# Nanobody recognition of Unc-45 myosin chaperone A

The target was rodent Unc-45 myosin chaperone A.

Target sequence: MTASSAEQLRKEGNELFKCGDYEGALTAYTQALDLGATPQDRAVLHRNRAACHLKLEEYEKAETEASKAVLTLETGVPSPTSV

Starting nanobody, numbered sequentially along the chain: QVQLQESGGGLVQAGGSLRLSCAASGGTSLIFRMAWFRQAPGKAREFAAGIRVGDGSTDYEDSVKGRFTISRDNAKNTMYLQMNSLKPEDTAVYYCAAEVFVGDGDEPDPDTFIYWGKGTQVTVSS

Structure prediction before any mutation:
Amino acid sequence: MTASSAEQLRKEGNELFKCGDYEGALTAYTQALDLGATPQDRAVLHRNRAACHLKLEEYEKAETEASKAVLTLETGVPSPTSV
Amino acid sequence: QVQLQESGGGLVQAGGSLRLSCAASGGTSLIFRMAWFRQAPGKAREFAAGIRVGDGSTDYEDSVKGRFTISRDNAKNTMYLQMNSLKPEDTAVYYCAAEVFVGDGDEPDPDTFIYWGKGTQVTVSS
């Protein structure tokens, strides 16, 4: 198998989510995070993980993932003209 | 976190109009799409209209196309639903919802909407 891209793993996670396999989706999103991504791509992965945790009724974990997505966007925002 | 507050519901005669508003506050940068869902008595909650935050693209359930118009004021983080030519069948509780899930197909799915308002009643009398 050729090396998987973070985007391909995200798409696999999305398919698993739609099939109701939320734990499988979490695994795929985690693997995509481990490959490294832009702050925007990482934020998407954290948002999707939050959705998984909501479906699993794991509300505290969902809040944690949503907070990580916000942090990722805030730390990755370019500001060469506004700083 | 994200908080959603609906307003604008009420009683209206058939053929009339209403405008619903949904103000979003909190971590609104997470929002990928905002939508209105509705739940008629004895029925499941169903998608009515949605709007993507980024490019403003809209999507409508077939029974409301041409009668309902969704819009968003990005500066105010407020979504609107203009409902024209209302029918008794439009009677429902209307819920504002925000989606943070980023799917590939972009079909609206209530299971991907994490944040929900409390709902506003719309009643259309004949």

All structures and binding effects described here were predicted by computer, not measured.

## Round 1: S29R + G105D

Binder S29, in CDR1, only grazed target R47, and G105, in CDR3, had no lasting contact. With both mutated, the modelled interaction got stronger, and this became the working design.

R29 hydrogen-bonded to target S67, while D105 made no contact. Arginine's longer reach offered a plausible explanation, although the two mutations were not separated.

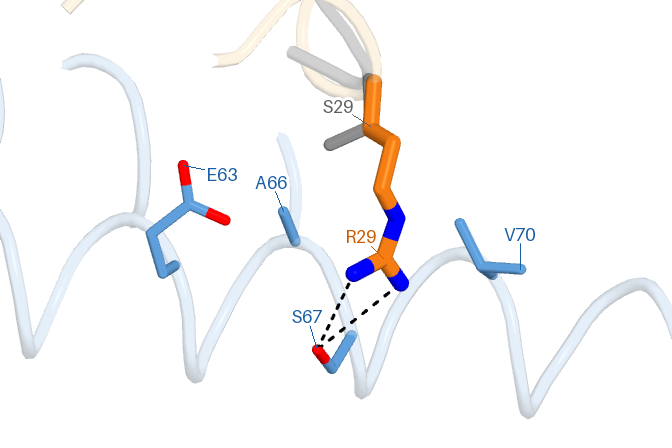
S29R near target E63, A66, S67 and V70, with the old binder overlaid on the new pose (old side chain gray, new orange, target residues blue). These views use one predicted model apiece and draw its polar contacts as dashes; some don't hold up in repeat predictions, and the text doesn't count them.

## Round 2: F32Y + V53W + E107K + T112D

Binder F32 (CDR1) lightly touched target R47, and T112 (CDR3) brushed K18. V53 (CDR2) and E107 (CDR3) had no stable contacts. Computed binding went up, and all four mutations were kept.

Y32 packed against target R47, and D112 formed a salt bridge with K18; W53 and K107 remained uninvolved. The binder's R29 gained a backbone hydrogen bond to R47, its L30 settled against A62 and E63, and its D104 stopped packing on N14. Charge pairing and closer CDR1 packing may both have helped, but no single mutation could be credited.

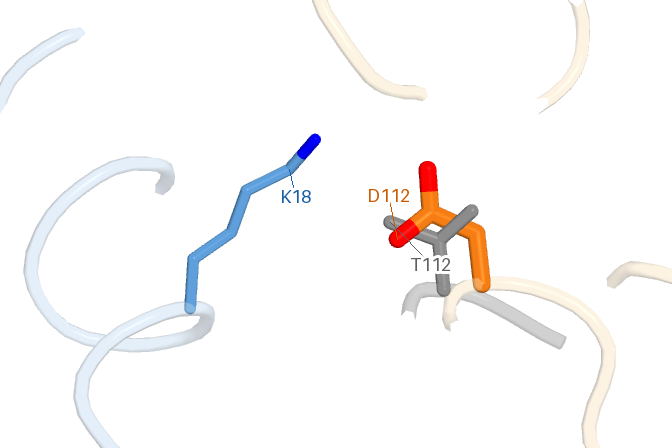
T112D beside target K18.

## Round 3: V102P

Binder V102, in CDR3, lay against target V44 and R47 and made a backbone hydrogen bond to N48. Proline here was predicted to diminish binding sharply and was rejected.

No reliable pose emerged. Proline lacks an amide hydrogen and restricts the backbone, so it probably disrupted the bond to N48 or the loop shape supporting it.

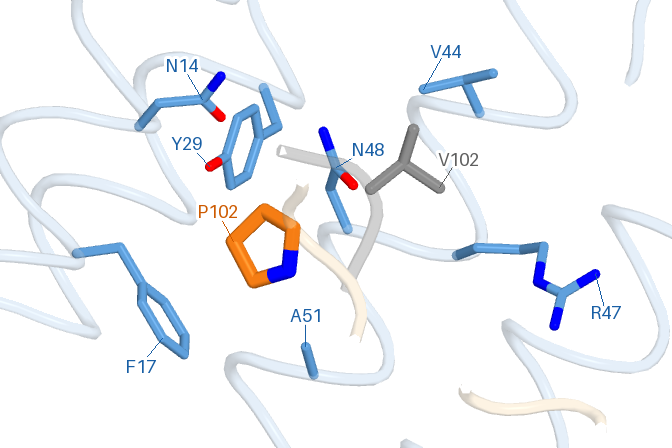
V102P among target N14, F17, Y29, V44, R47, N48 and A51.

## Round 4: R29K

Binder R29 made a backbone hydrogen bond to target R47, hydrogen-bonded to S67 and rested on V70. Lysine left computed binding essentially unchanged, and the working design kept arginine.

K29 preserved the R47 and V70 contacts but not the S67 bond, and binder L30 lost touch with E63. A long, positively charged side chain apparently sufficed, with the S67 bond adding little.

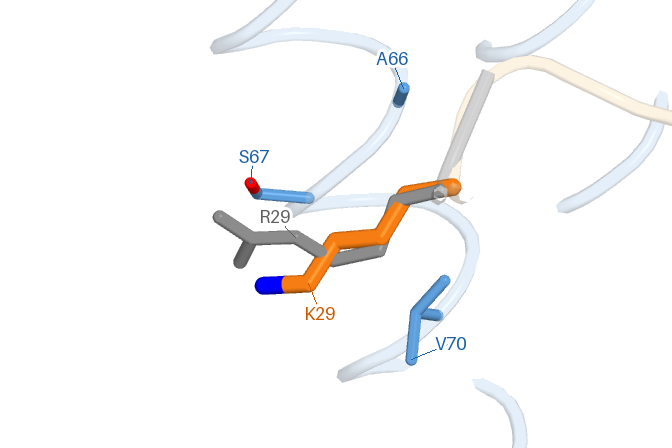
R29K near target A66, S67 and V70.

## Round 5: R29G

Glycine removed the same binder side chain, which had reached target S67 and V70. The modelled interaction weakened, so R29 stayed.

Only the backbone bond to R47 survived at this position. Binder L30 also lost A62 and E63, and Y32 came away from R47. Together with the lysine result, this suggested that a long side chain helped seat the whole of CDR1.

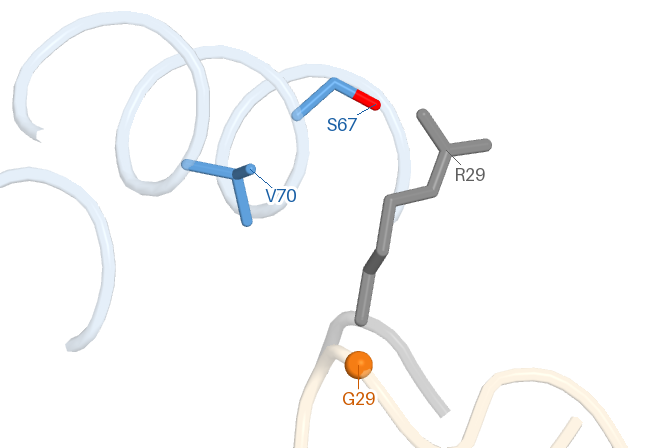
R29G near target S67 and V70.

## Round 6: E99Q

Binder E99, in CDR3, had no persistent contact with the target. Its neutral counterpart was expected to enhance affinity and joined the working design.

Q99 made no contact either. Binder G103 gained a backbone hydrogen bond to target R10, while D104 lost its salt bridge to R10 and I114 left L54. Removing the charge may have altered the loop's conformation, but the contacts gave no clear explanation.

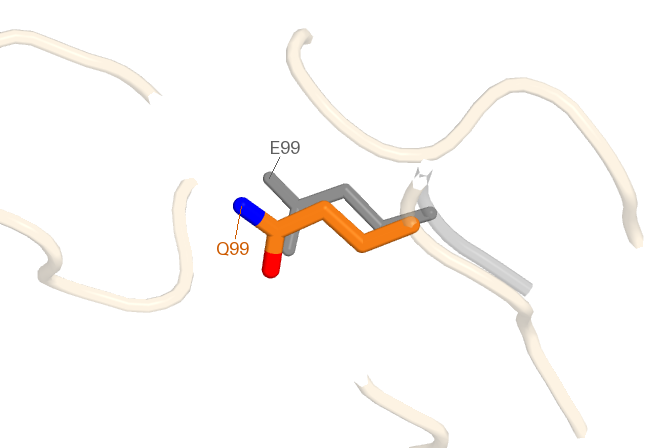
E99Q, with no target residue close enough to draw.

## Round 7: Y32W

Binder Y32 sat against target R47. With tryptophan in its place, computed binding fell steeply, and tyrosine was retained.

W32 still packed on R47, binder V100 gained contact with A50, and G103 lost its bond to R10. These modest changes hardly accounted for so large a drop; the bulkier ring may have fitted poorly between the loops and the target.

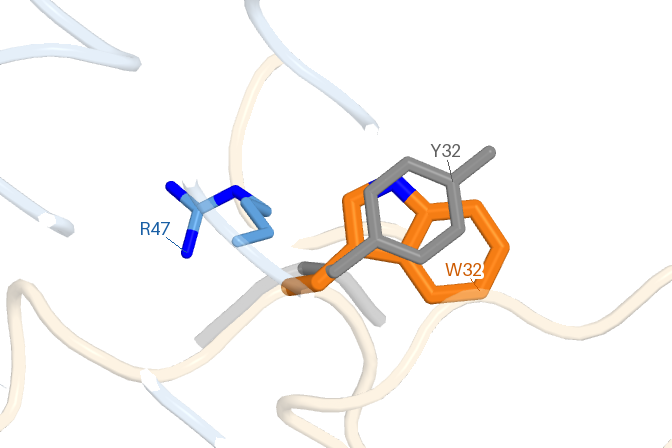
Y32W beside target R47.

## Round 8: G103E

Binder G103, in CDR3, hydrogen-bonded to target R10 through its backbone. Glutamate was predicted to diminish binding and was not carried forward.

E103 packed on target K18 and formed a salt bridge with it, and binder D104 recovered its bridge to R10. However, G103's backbone bond was gone and binder F101 no longer touched K18. The new charge pairs perhaps failed to repay the disturbed packing and the loss of glycine's conformational freedom.

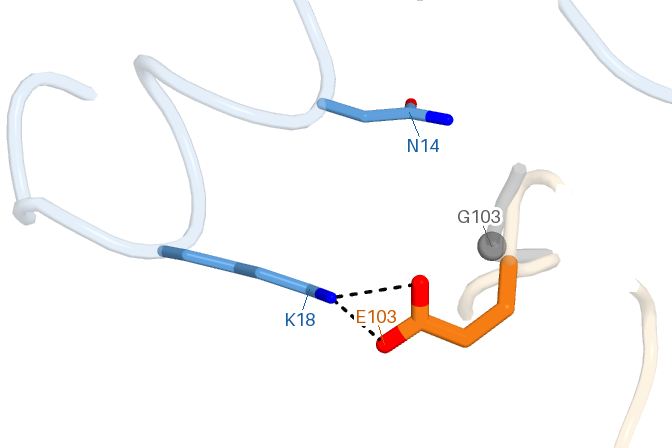
G103E near target N14 and K18.

## Round 9: D109N

Binder D109, in CDR3, formed a salt bridge with target K18. The modelled interaction got weaker with asparagine, leaving the working design as it was.

N109 held no stable contact, and target R10 switched from binder G103 to D104. Because asparagine resembles aspartate in size, the negative charge was probably what mattered, even with binder D112 also available to K18.

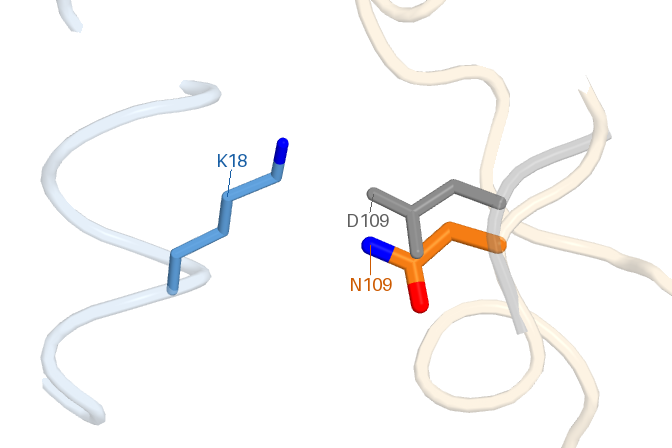
D109N beside target K18.

## Round 10: L30M + D104E

Binder L30 packed on target L54, A62 and A66 and made a backbone hydrogen bond to R47, while D104 hydrogen-bonded to N14. The pair was expected to reduce affinity greatly, and both mutations were dropped.

M30 kept the leucine's contacts. E104 lay against K11 and N14 without the hydrogen bond. Glutamate's extra methylene may have misplaced the carboxylate, or flexible methionine may have fitted less snugly; their effects could not be distinguished.

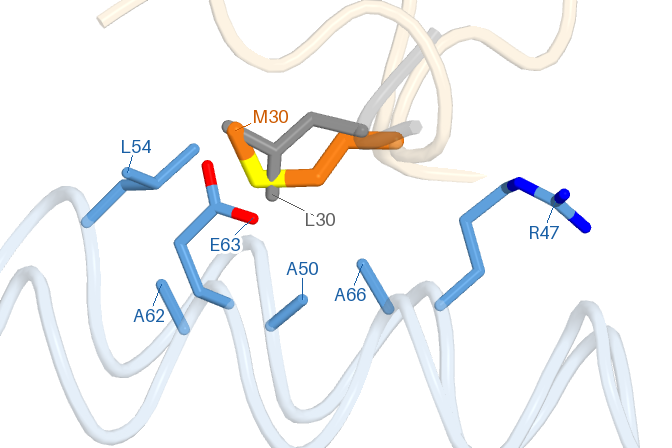
L30M among target R47, A50, L54, A62, E63 and A66.

## Round 11: I114A

Binder I114, late in CDR3, rested on target A51 and K55. Shortening it to alanine was predicted to boost binding, and the working design took on the mutation.

A114 had no sustained contact, and target R10 exchanged its bond to binder G103 for a salt bridge with D104. That exchange had also accompanied weaker variants, so it was an unconvincing cause. The isoleucine may instead have crowded the target helix.

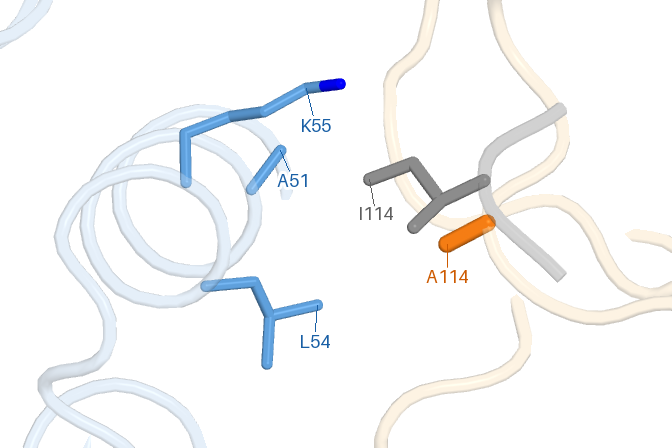
I114A near target A51, L54 and K55.

## Round 12: G27N + F101Y

Binder G27, in CDR1, just reached target E63. F101, in CDR3, nestled among N14, F17, K18, N48 and A51. Computed binding went down, and neither mutation was kept.

N27 packed on E63, which binder L30 ceased to touch. Y101 retained the ring's contacts and added a hydrogen bond to N14, and binder D104 also packed on N14. The cost of burying a hydroxyl, or a shift in CDR1, could have outweighed these additions.

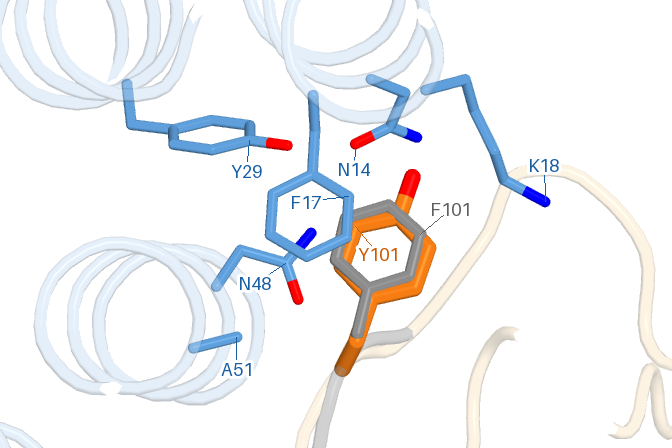
F101Y among target N14, F17, K18, Y29, N48 and A51.

## Round 13: R29Y + L30P + Y32H + F101L

Binder R29 and L30 both made backbone bonds to target R47, with R29 packing on V70 and L30 on A62, E63 and A66. Y32 leaned on R47, and F101 occupied its site around F17. The modelled interaction became far weaker, and the set was discarded.

The binder could not be placed with confidence. Proline may have distorted CDR1 while leucine underfilled the aromatic site, but four simultaneous mutations left the cause open.

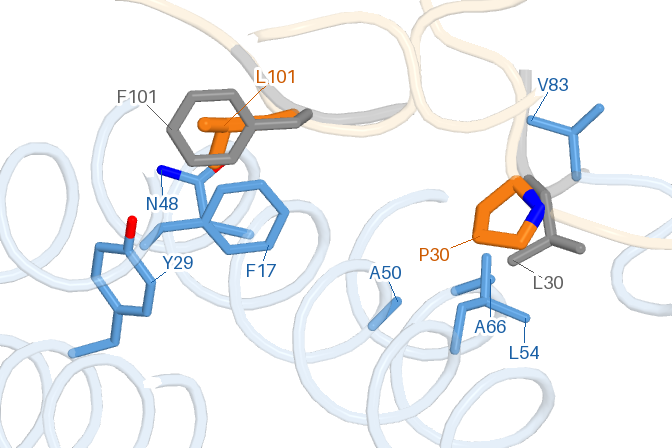
F101L and L30P with target F17, Y29, N48, A50, L54, A66 and V83.

## Round 14: I31E + V100W

Binder I31 (CDR1) made marginal contact with target R47, and V100 (CDR3) packed on A51 and L54. These mutations were expected to reduce affinity severely and were set aside.

The prediction gave no dependable binding pose. Tryptophan may have been too large for valine's place against the helix, or glutamate ill suited to a hydrophobic position; neither was tested alone.

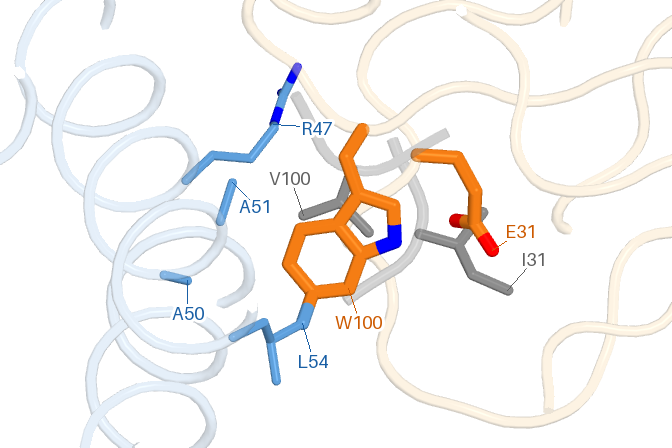
V100W and I31E near target R47, A50, A51 and L54.

## Round 15: S57G

Binder S57, in CDR2, did not engage the target. Computed binding stayed about level with glycine, and serine remained in the working design.

G57 was equally detached, consistent with a position outside the interface. Binder G103 regained its backbone bond to target R10 without evident benefit.

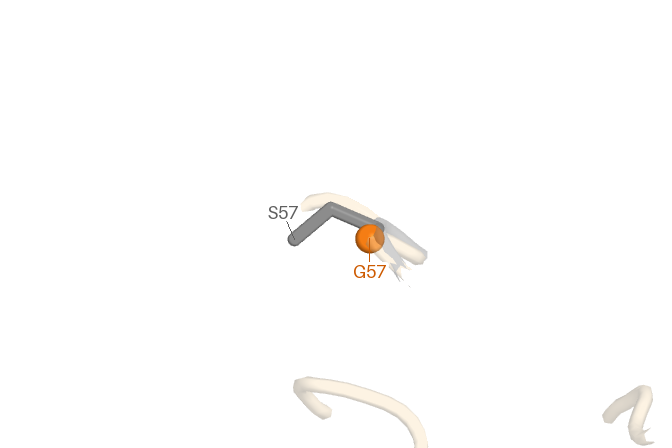
S57G, with no target residue close enough to draw.

## Round 16: F101L

This time the only mutation was at binder F101, whose ring touched target N14, F17, K18, N48 and A51. Leucine was predicted to diminish binding substantially, so phenylalanine stayed.

L101 kept F17, N48 and A51 but fell short of N14 and K18. Binder L30 lost A62 and E63, although R29 gained a salt bridge to E63. Hydrophobicity alone seemed insufficient: the site apparently needed a broad, flat ring.

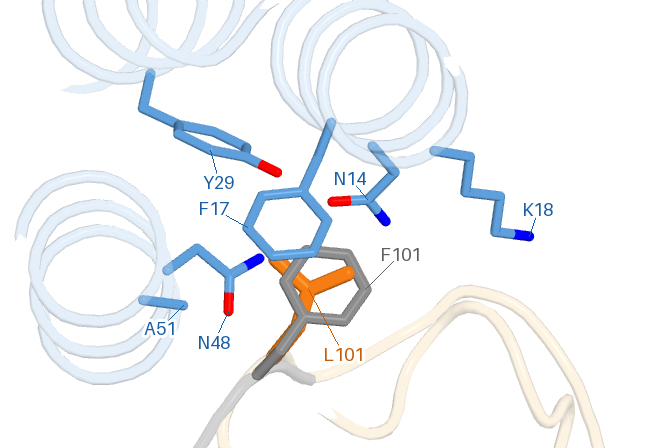
F101L among target N14, F17, K18, Y29, N48 and A51.

## Round 17: T28I

Binder T28, in CDR1, had no regular partner on the target. Isoleucine strengthened the modelled interaction and was adopted.

I28 also made no lasting contact, but neighbouring R29 now packed on target A66 and S67, and binder G103 bonded to R10. The benefit was probably indirect, through the positioning of CDR1.

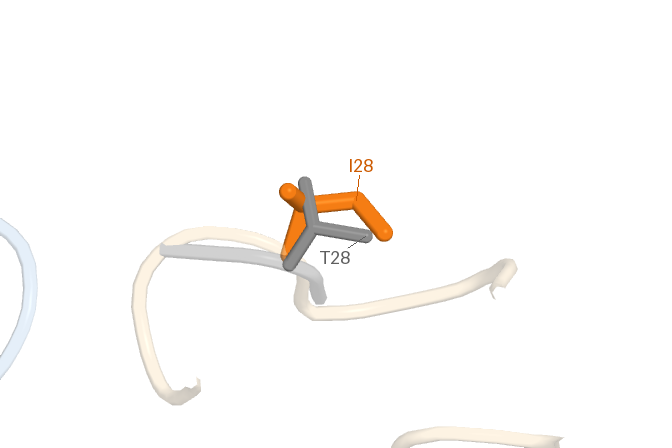
T28I, with no target residue close enough to draw.

## What the predictions favored

The best design came from round 17 and carried T28I + S29R + F32Y + V53W + E99Q + G105D + E107K + T112D + I114A. Its interface was confidently modelled, and its computed binding was far stronger than at the start.

Final sequence: QVQLQESGGGLVQAGGSLRLSCAASGGIRLIYRMAWFRQAPGKAREFAAGIRWGDGSTDYEDSVKGRFTISRDNAKNTMYLQMNSLKPEDTAVYYCAAQVFVGDDDKPDPDDFAYWGKGTQVTVSS

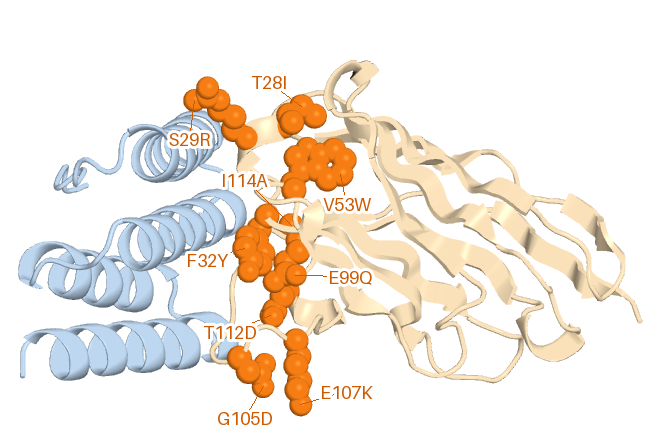
The final complex, with the target pale blue, the binder pale orange and side chains differing from the start as orange spheres.

CDR3 and CDR1 carried most of the interface on the target's helices. In CDR3, the predictions favored phenylalanine at binder position 101, against target N14, F17, K18, N48 and A51. Compact valines flanked it, V100 on A51 and L54, and V102 on V44 and R47 with a backbone bond to N48. Glycine was preferred at 103, and aspartates met the target's positive charges: D104 at R10, D109 and D112 at K18.

In CDR1, they favored a long basic residue at 29, reaching target V70, with leucine retained at 30 against A62, E63 and A66 and tyrosine at 32 against R47. Backbone bonds from 29 and 30 also held R47. Binder Q1 touched target Y59 and E63, and Y115 touched L54, though neither was varied. Isoleucine at 28, glutamine at 99 and alanine at 114 each helped without steady contact.

The predictions argued against proline at binder position 102, leucine at 101, tryptophan at 32, glycine at 29, glutamate at 103 and loss of the charge at 109. Tryptophan at 100, tyrosine at 101, proline or methionine at 30 and glutamate at 104 were suspect only as parts of combinations. Overall, the modelled target favored closely fitting side chains and an undisturbed loop backbone over simply adding contacts.